A lysine on one of the target's strands stands out at this site: in the starting model, its charged side chain meets a glutamate, a serine and the aromatic rings of a nanobody. The target is a nucleotidyltransferase domain protein from Bacillota, and the nanobody is our binder. Every complex here is a computed model, and every binding outcome is a prediction rather than a measurement.

Here is the target: MRKIISSRIDKAIKEFCELLKQQLGGKLLATRLFGSVARGTATPESDIDILVVVKNEDKLTREIVIEAAVDINLKYDVVISPIIMSAARYSGPLFQETFFYKSIQEEGIPL

And here is the starting nanobody: QLQLVETGGGLVKPGGSLRLSCVVSGFTSSNYELAWVRQAPGKELEWVSSINSRDGSIYYEDSVKGRFTISTDNAKNTLYLQMSSLKPEDTAVYYCARIDLDYLPKVYWGQGTQVTVSS

Predicted complex (target, then binder):
Amino acid sequence: MRKIISSRIDKAIKEFCELLKQQLGGKLLATRLFGSVARGTATPESDIDILVVVKNEDKLTREIVIEAAVDINLKYDVVISPIIMSAARYSGPLFQETFFYKSIQEEGIPL
Amino acid sequence: QLQLVETGGGLVKPGGSLRLSCVVSGFTSSNYELAWVRQAPGKELEWVSSINSRDGSIYYEDSVKGRFTISTDNAKNTLYLQMSSLKPEDTAVYYCARIDLDYLPKVYWGQGTQVTVSS
């Protein structure tokens, strides 16, 4: 199925991911687009939902991700909504039973 | 068969050393990390150290940096963790893990080996 991604949204996602690689380095494991943008059903009110998988969740890591999202949101007039998870929590049975996990498995786009 | 088998845990006094080993077999993907992840009593899992398969880059959690050394022996399909200057707060079950990165992150776990640091 073809996903709908505008040029502005695509540039925002790319730059957000590059900032994360730059500032997190080896602490970052993966990023994945999900939600209505990934499905191609986004409206002008839709967030750009991005799963950010890290090695360990800590305050500094969360601040880096949130600050990067704020910076990109201002620059491109978009709403990136990051969800931050450790690899352990992502792989855990509680999370794997959620609708959110199932949505990522079905429609997630590697970034 | 996908296998991760840890050995080398035990009881040691503060300041002591242990070497953990993990034999890894049955995996076919080329984009992965091998890791040591620990869980102290009543705590969440904590990533201790890892090696990336593609560029060999190494990660250490700050609390173990300078005391722990991760390495591999590819001829033996074995991941090692050399632990020195052990502290009571290093007491945990240590898991060998493999993280496939070709798709969504998928983590494969060993059964764990207990390390107890006690005076």

We number each chain sequentially, without an antibody scheme. That lysine is target K55, and its binder partners are E33, W47, S50 and Y59. Nearby, the binder's CDR3 loop lies across target strand residues A30 and R32 and helix residues Y90 and S91. Each variant is made from the best design so far, the working design.

## Variant 1: S50M

We begin in CDR2 with S50M, and the modelled interface deteriorates sharply. Serine hydrogen-bonds to target K55, whereas with methionine the binder cannot be placed reliably. A long, nonpolar side chain probably suits the lysine's charged tip poorly. We keep serine.

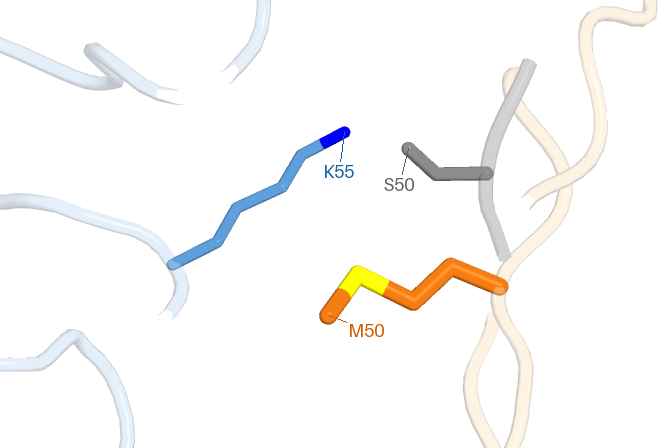
S50M beside target K55, with the old side chain gray, the new one orange and the target's residues blue. Here and below, any dashes link polar atoms that lie close in one sampled model; only those that persist from model to model count as bonds in the text.

## Variant 2: V107F

V107F, in CDR3, brings a large predicted gain. Valine touches only target S91, while phenylalanine also reaches L29, A87 and Y90. Binder I99 and L101 now meet target L29 too, and binder Y59 meets target G26. The ring seems to fill a space between strand and helix, helping its neighbours settle. This becomes the working design.

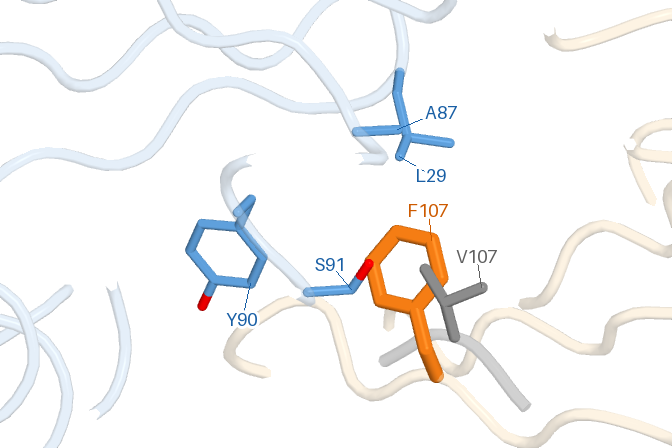
V107F among target L29, A87, Y90 and S91.

## Variant 3: E33Y+Y103E

E33Y+Y103E, spanning CDR1 and CDR3, is predicted to impair binding severely. Beforehand, binder E33 forms a salt bridge with target K55, and binder Y103 has a backbone hydrogen bond with target R32. Afterwards, no dependable arrangement emerges. Losing the charge pair is a plausible cause, though this variant cannot separate the edits. Neither stays.

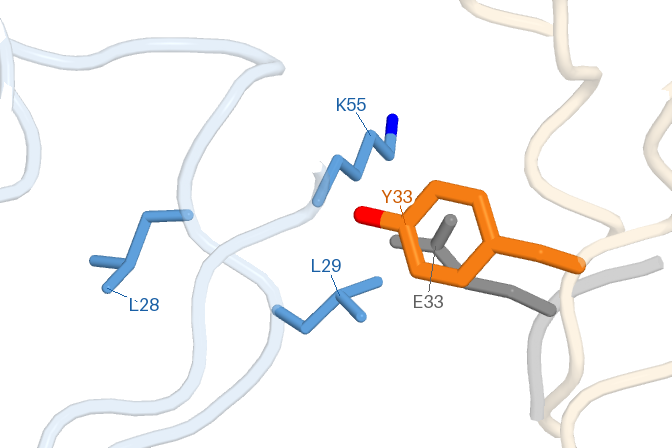
E33Y near target L28, L29 and K55.

## Variant 4: L101F

With L101F in CDR3, we see a large predicted loss. Both side chains touch target L29, but the backbone hydrogen bond with target R32 disappears, and binder W47 and I99 lose their hold on L29. The bulkier ring may displace the loop, so leucine remains.

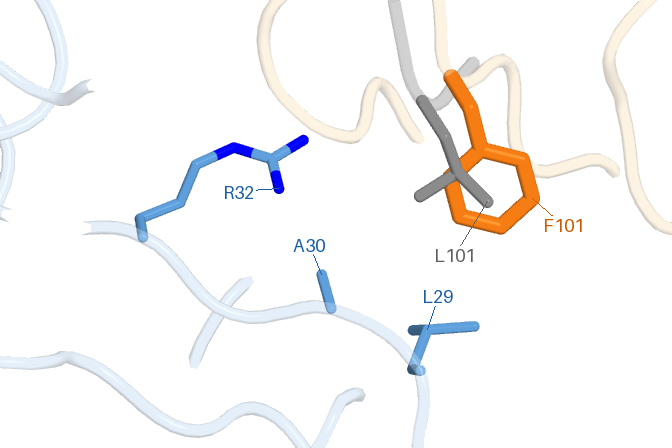
L101F with target L29, A30 and R32.

## Variant 5: P105L+F107I

The modelled interface deteriorates with the CDR3 pair P105L+F107I. Binder L105 keeps proline's contact with target Y90 and trades R32 for A30 and V53. Binder I107 still touches target A87 and S91 but gives up L29 and Y90. Losing the ring may outweigh whatever leucine offers, and we set the pair aside.

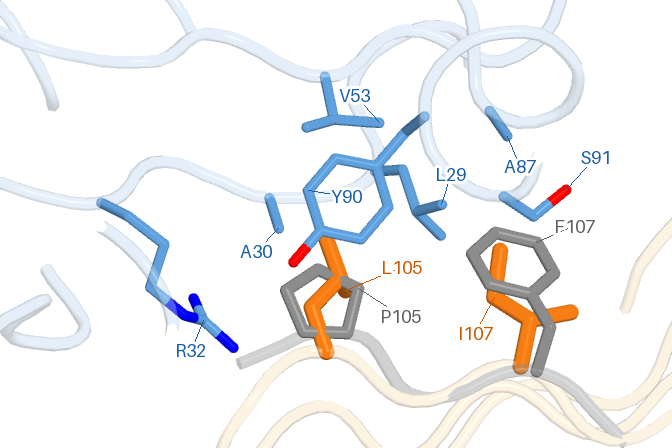
P105L+F107I amid target L29, A30, R32, V53, A87, Y90 and S91.

## Variant 6: Y59L+L101R

Y59L+L101R gives a steep predicted loss. In the working design, CDR2's Y59 lies against target G26, K27 and K55 and hydrogen-bonds to N56, while binder L101 covers target L29. The variant has no trustworthy placement. Leucine lacks tyrosine's ring and hydroxyl, and arginine brings positive charge near target R32. Either could hurt, and both are dropped.

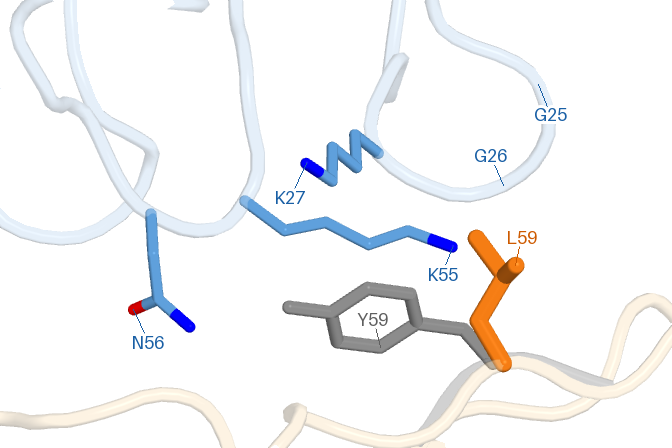
Y59L, laid onto the earlier design's pose, near target G26, K27, K55 and N56.

## Variant 7: L104V+F107L

Shrinking two CDR3 side chains with L104V+F107L is predicted to impair binding greatly. Binder L104 normally touches the target's R32, I104, Q105 and G108, while binder F107 spans strand and helix. Shorter side chains may fail to reach, but the model is too uncertain to show new contacts. The working design stands.

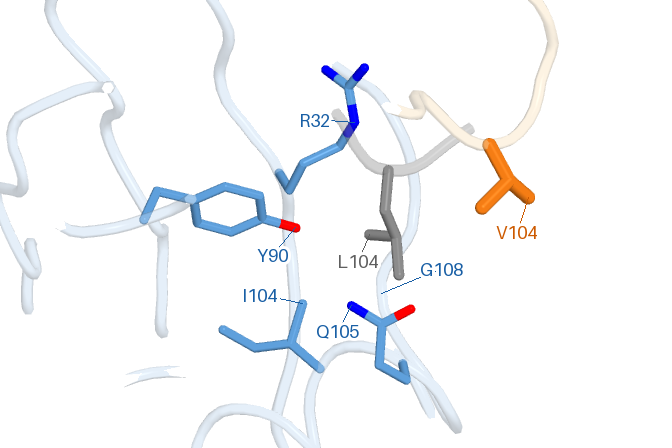
L104V, overlaid on the earlier design's pose, with target R32, Y90, I104, Q105 and G108.

## Variant 8: Y103D+F107V

Next is Y103D+F107V, and the modelled interface deteriorates badly. Aspartate forms a salt bridge with target R32 in place of the backbone hydrogen bond. Valine gains a backbone hydrogen bond with target S91 but loses L29 and Y90. The new polar contacts apparently cannot make up for the missing ring, so we carry neither edit forward.

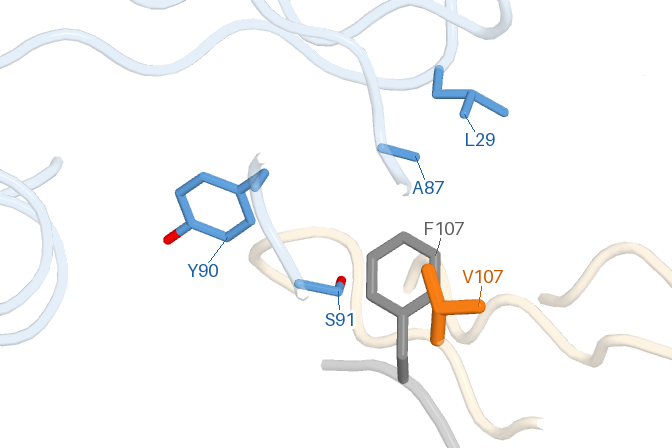
F107V facing target L29, A87, Y90 and S91.

## Variant 9: Y59M+L101K

A large predicted loss follows Y59M+L101K, and the binder finds no convincing position. Methionine cannot reproduce tyrosine's hydrogen bond to target N56, and lysine puts a charge where leucine meets the nonpolar target L29. We cannot apportion the damage, and we discard both.

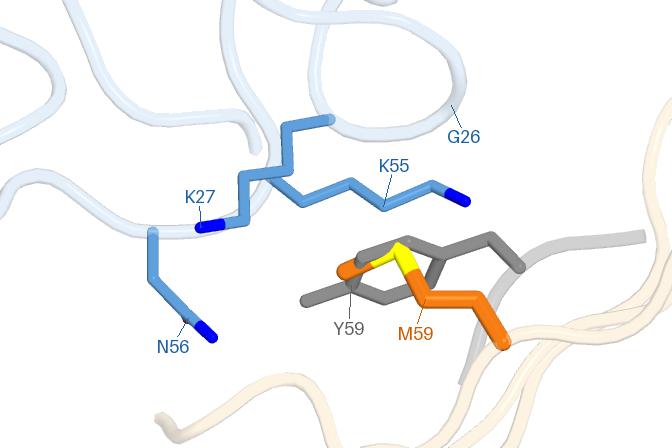
Y59M alongside target G26, K27, K55 and N56.

## Variant 10: L101K+F107Y

L101K+F107Y is predicted to impair binding heavily. Both original side chains rest on target L29, and their replacements leave the complex unresolved. Each edit adds polarity, a charge or a hydroxyl, to a patch that probably prefers hydrocarbon. Leucine and phenylalanine stay.

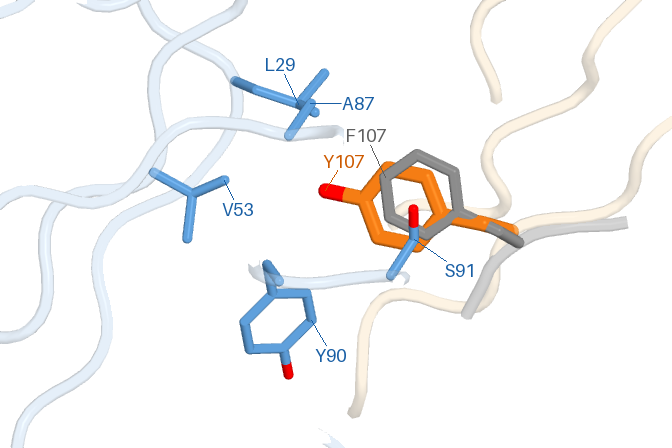
F107Y with target L29, V53, A87, Y90 and S91.

## Variant 11: I99L

I99L moves a side-chain branch in CDR3, and the predicted loss is large. Leucine touches target L29 just as isoleucine does, but binder L101 and F107 both lose contact with that residue. Shape seems to matter here, perhaps because these side chains share a tight space. We decline the edit.

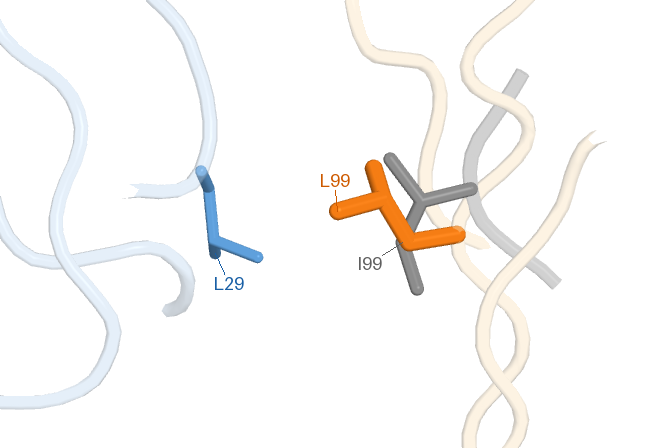
I99L next to target L29.

## Variant 12: E33Y

Now we take E33Y alone, and the modelled interface deteriorates sharply. Glutamate touches target L29 and pairs with K55, while tyrosine yields no reliable complex. This edit is therefore damaging even without Y103E, most likely because the salt bridge goes. Glutamate stays.

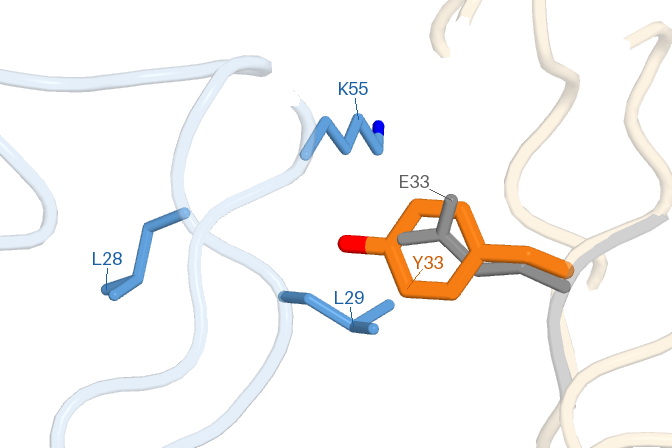
E33Y beside target L28, L29 and K55.

## Variant 13: I99V+P105L

I99V+P105L is predicted to improve binding. The smaller valine only grazes target L29, while leucine exchanges proline's contact with target R32 for A30 and V53, keeping Y90. Backbone hydrogen bonds appear between binder D102 and target R32, and between binder L104 and target Q105, although L104 sheds other contacts. Leucine may seat the loop better on the strands, but the edits share the result. Both enter the working design.

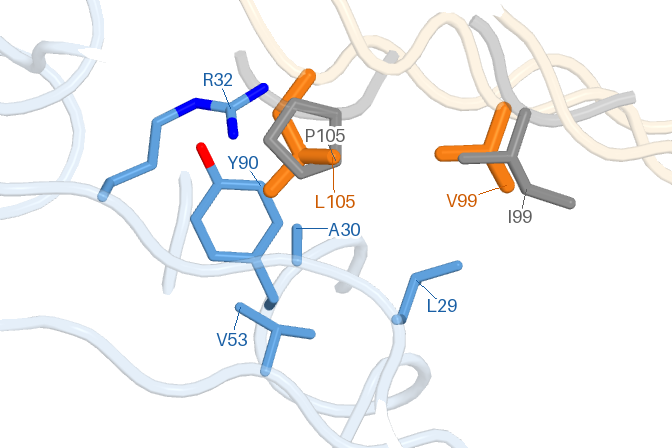
I99V+P105L among target L29, A30, R32, V53 and Y90.

## Variant 14: E33R+Y103Q

For E33R+Y103Q, the outcome is a large predicted loss. Arginine hydrogen-bonds to the backbone of target L28 and touches L29, but it replaces the salt bridge to K55 with a like charge. Glutamine, like the tyrosine before it, only skims the target. Repulsion is the likelier explanation, and we keep neither edit.

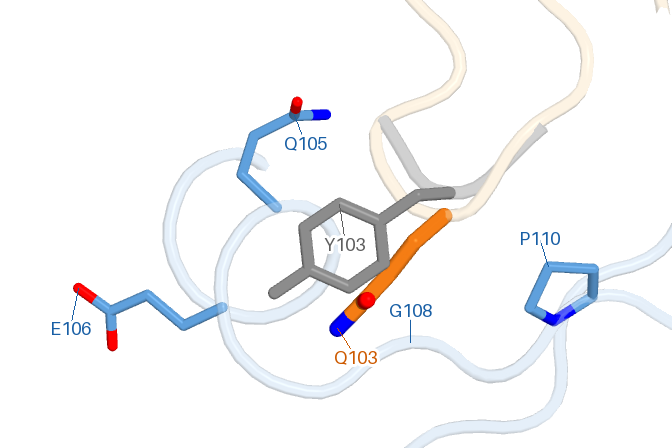
Y103Q near target Q105, E106, G108 and P110.

## Variant 15: Y103F+L105Y

Under Y103F+L105Y, the modelled interface deteriorates markedly. Binder Y105 retains target A30 and Y90 but touches R32 instead of V53. Binder F103 gains a backbone hydrogen bond with that arginine, while binder L101 and D102 lose theirs. Extra bulk at 105 may shift the loop's alignment. The working design is unchanged.

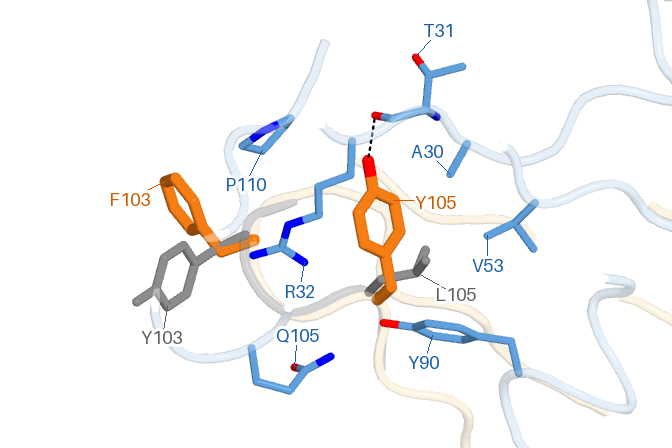
Y103F+L105Y with target A30, R32, V53, Y90, Q105 and P110.

## Variant 16: Y103A+L104P

With Y103A+L104P, the modelled interface improves. Where tyrosine merely brushes the surface, alanine sits against target P110. Proline keeps leucine's contact with target Q105, and the backbone hydrogen bond to that glutamine passes to binder L105. Binder V99 also closes onto target L29. A compact, stiffer turn may fit better, though neither edit is tested alone. We adopt both.

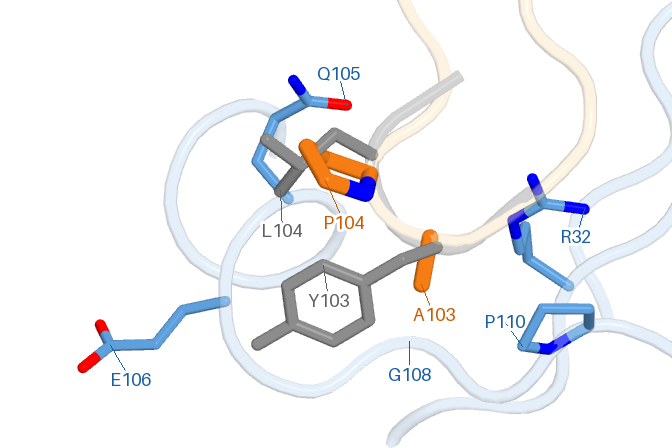
Y103A+L104P by target R32, Q105, E106, G108 and P110.

## Variant 17: L105W

L105W is predicted to impair binding strongly. Tryptophan leaves leucine's partners, target A30 and Y90, for target R32, I104, G108 and P110. Meanwhile binder D102 loses its backbone hydrogen bond, and binder A103 and P104 lose their packing. The ring appears too large for leucine's place, so we retain leucine.

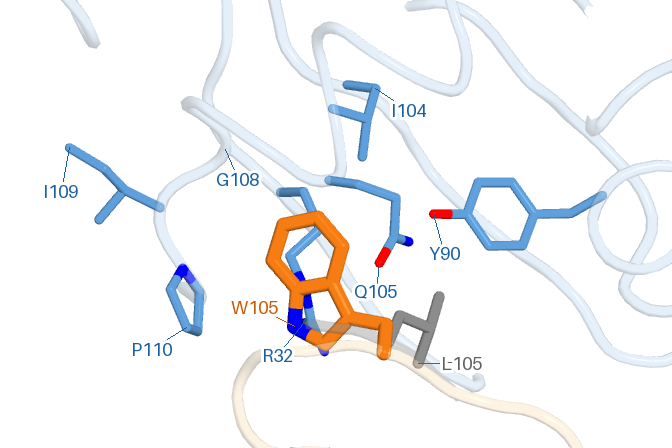
L105W amid target R32, Y90, I104, Q105, G108 and P110.

## Variant 18: L105P

L105P restores the starting residue, at a large predicted loss. Proline touches target R32 and Y90 but gives up A30 and the backbone hydrogen bond with target Q105, plausibly because it has no amide hydrogen to donate. Binder D102 and A103 lose contacts too, although A103 gains a backbone hydrogen bond with target R32. This isolates leucine's value in the present loop, and it stays.

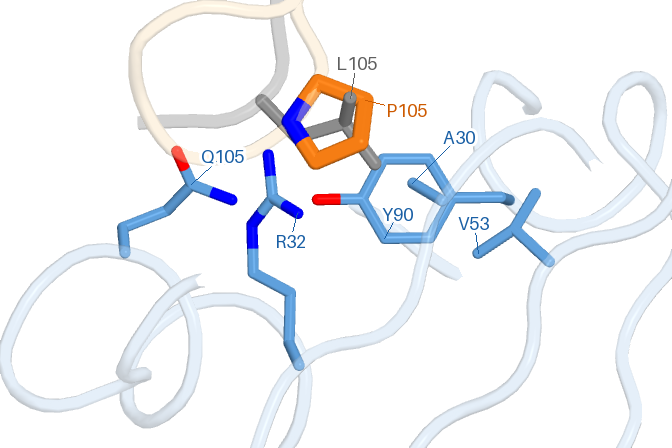
L105P with target A30, R32, V53, Y90 and Q105.

## The design and its target

The best design overall is variant 16, carrying I99V+Y103A+L104P+P105L+V107F. It is predicted to bind far better than the start, and its interface is modelled with confidence.

Here is its sequence: QLQLVETGGGLVKPGGSLRLSCVVSGFTSSNYELAWVRQAPGKELEWVSSINSRDGSIYYEDSVKGRFTISTDNAKNTLYLQMSSLKPEDTAVYYCARVDLDAPLKFYWGQGTQVTVSS

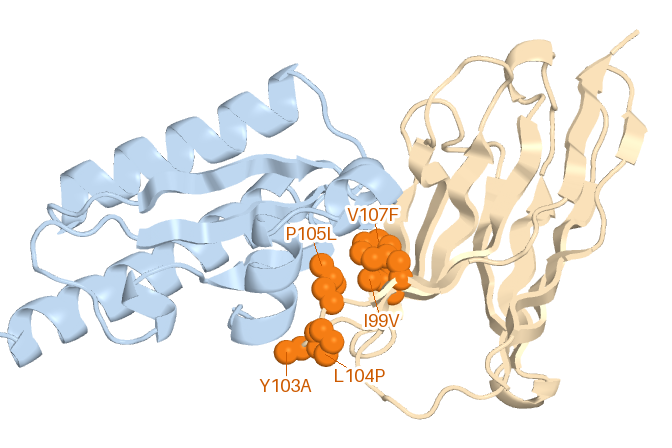
The whole final complex, with the target pale blue, the binder pale orange and the side chains that differ from the start as orange spheres.

So what does this target want? Around target K55, the predictions favor the binder's original residues: acidic E33 for the salt bridge, small polar S50 for a hydrogen bond, and aromatic W47 and Y59 alongside. Around target L29, they favor a closely fitted nonpolar cluster on the binder, with valine or isoleucine at 99, leucine at 101, and phenylalanine at 107 reaching across to the helix. Within CDR3 they also prefer alanine and proline together at 103 and 104, followed by a leucine that touches target A30 and Y90 and forms a backbone hydrogen bond with target Q105.

The same predictions argue against removing or reversing the binder's charge at 33, placing methionine at 50 or leucine at 99, putting large rings at 101 or 105, and returning proline to 105. Charge at 101 and replacements for Y59 or F107 also look unfavorable, though that evidence comes mostly from paired edits.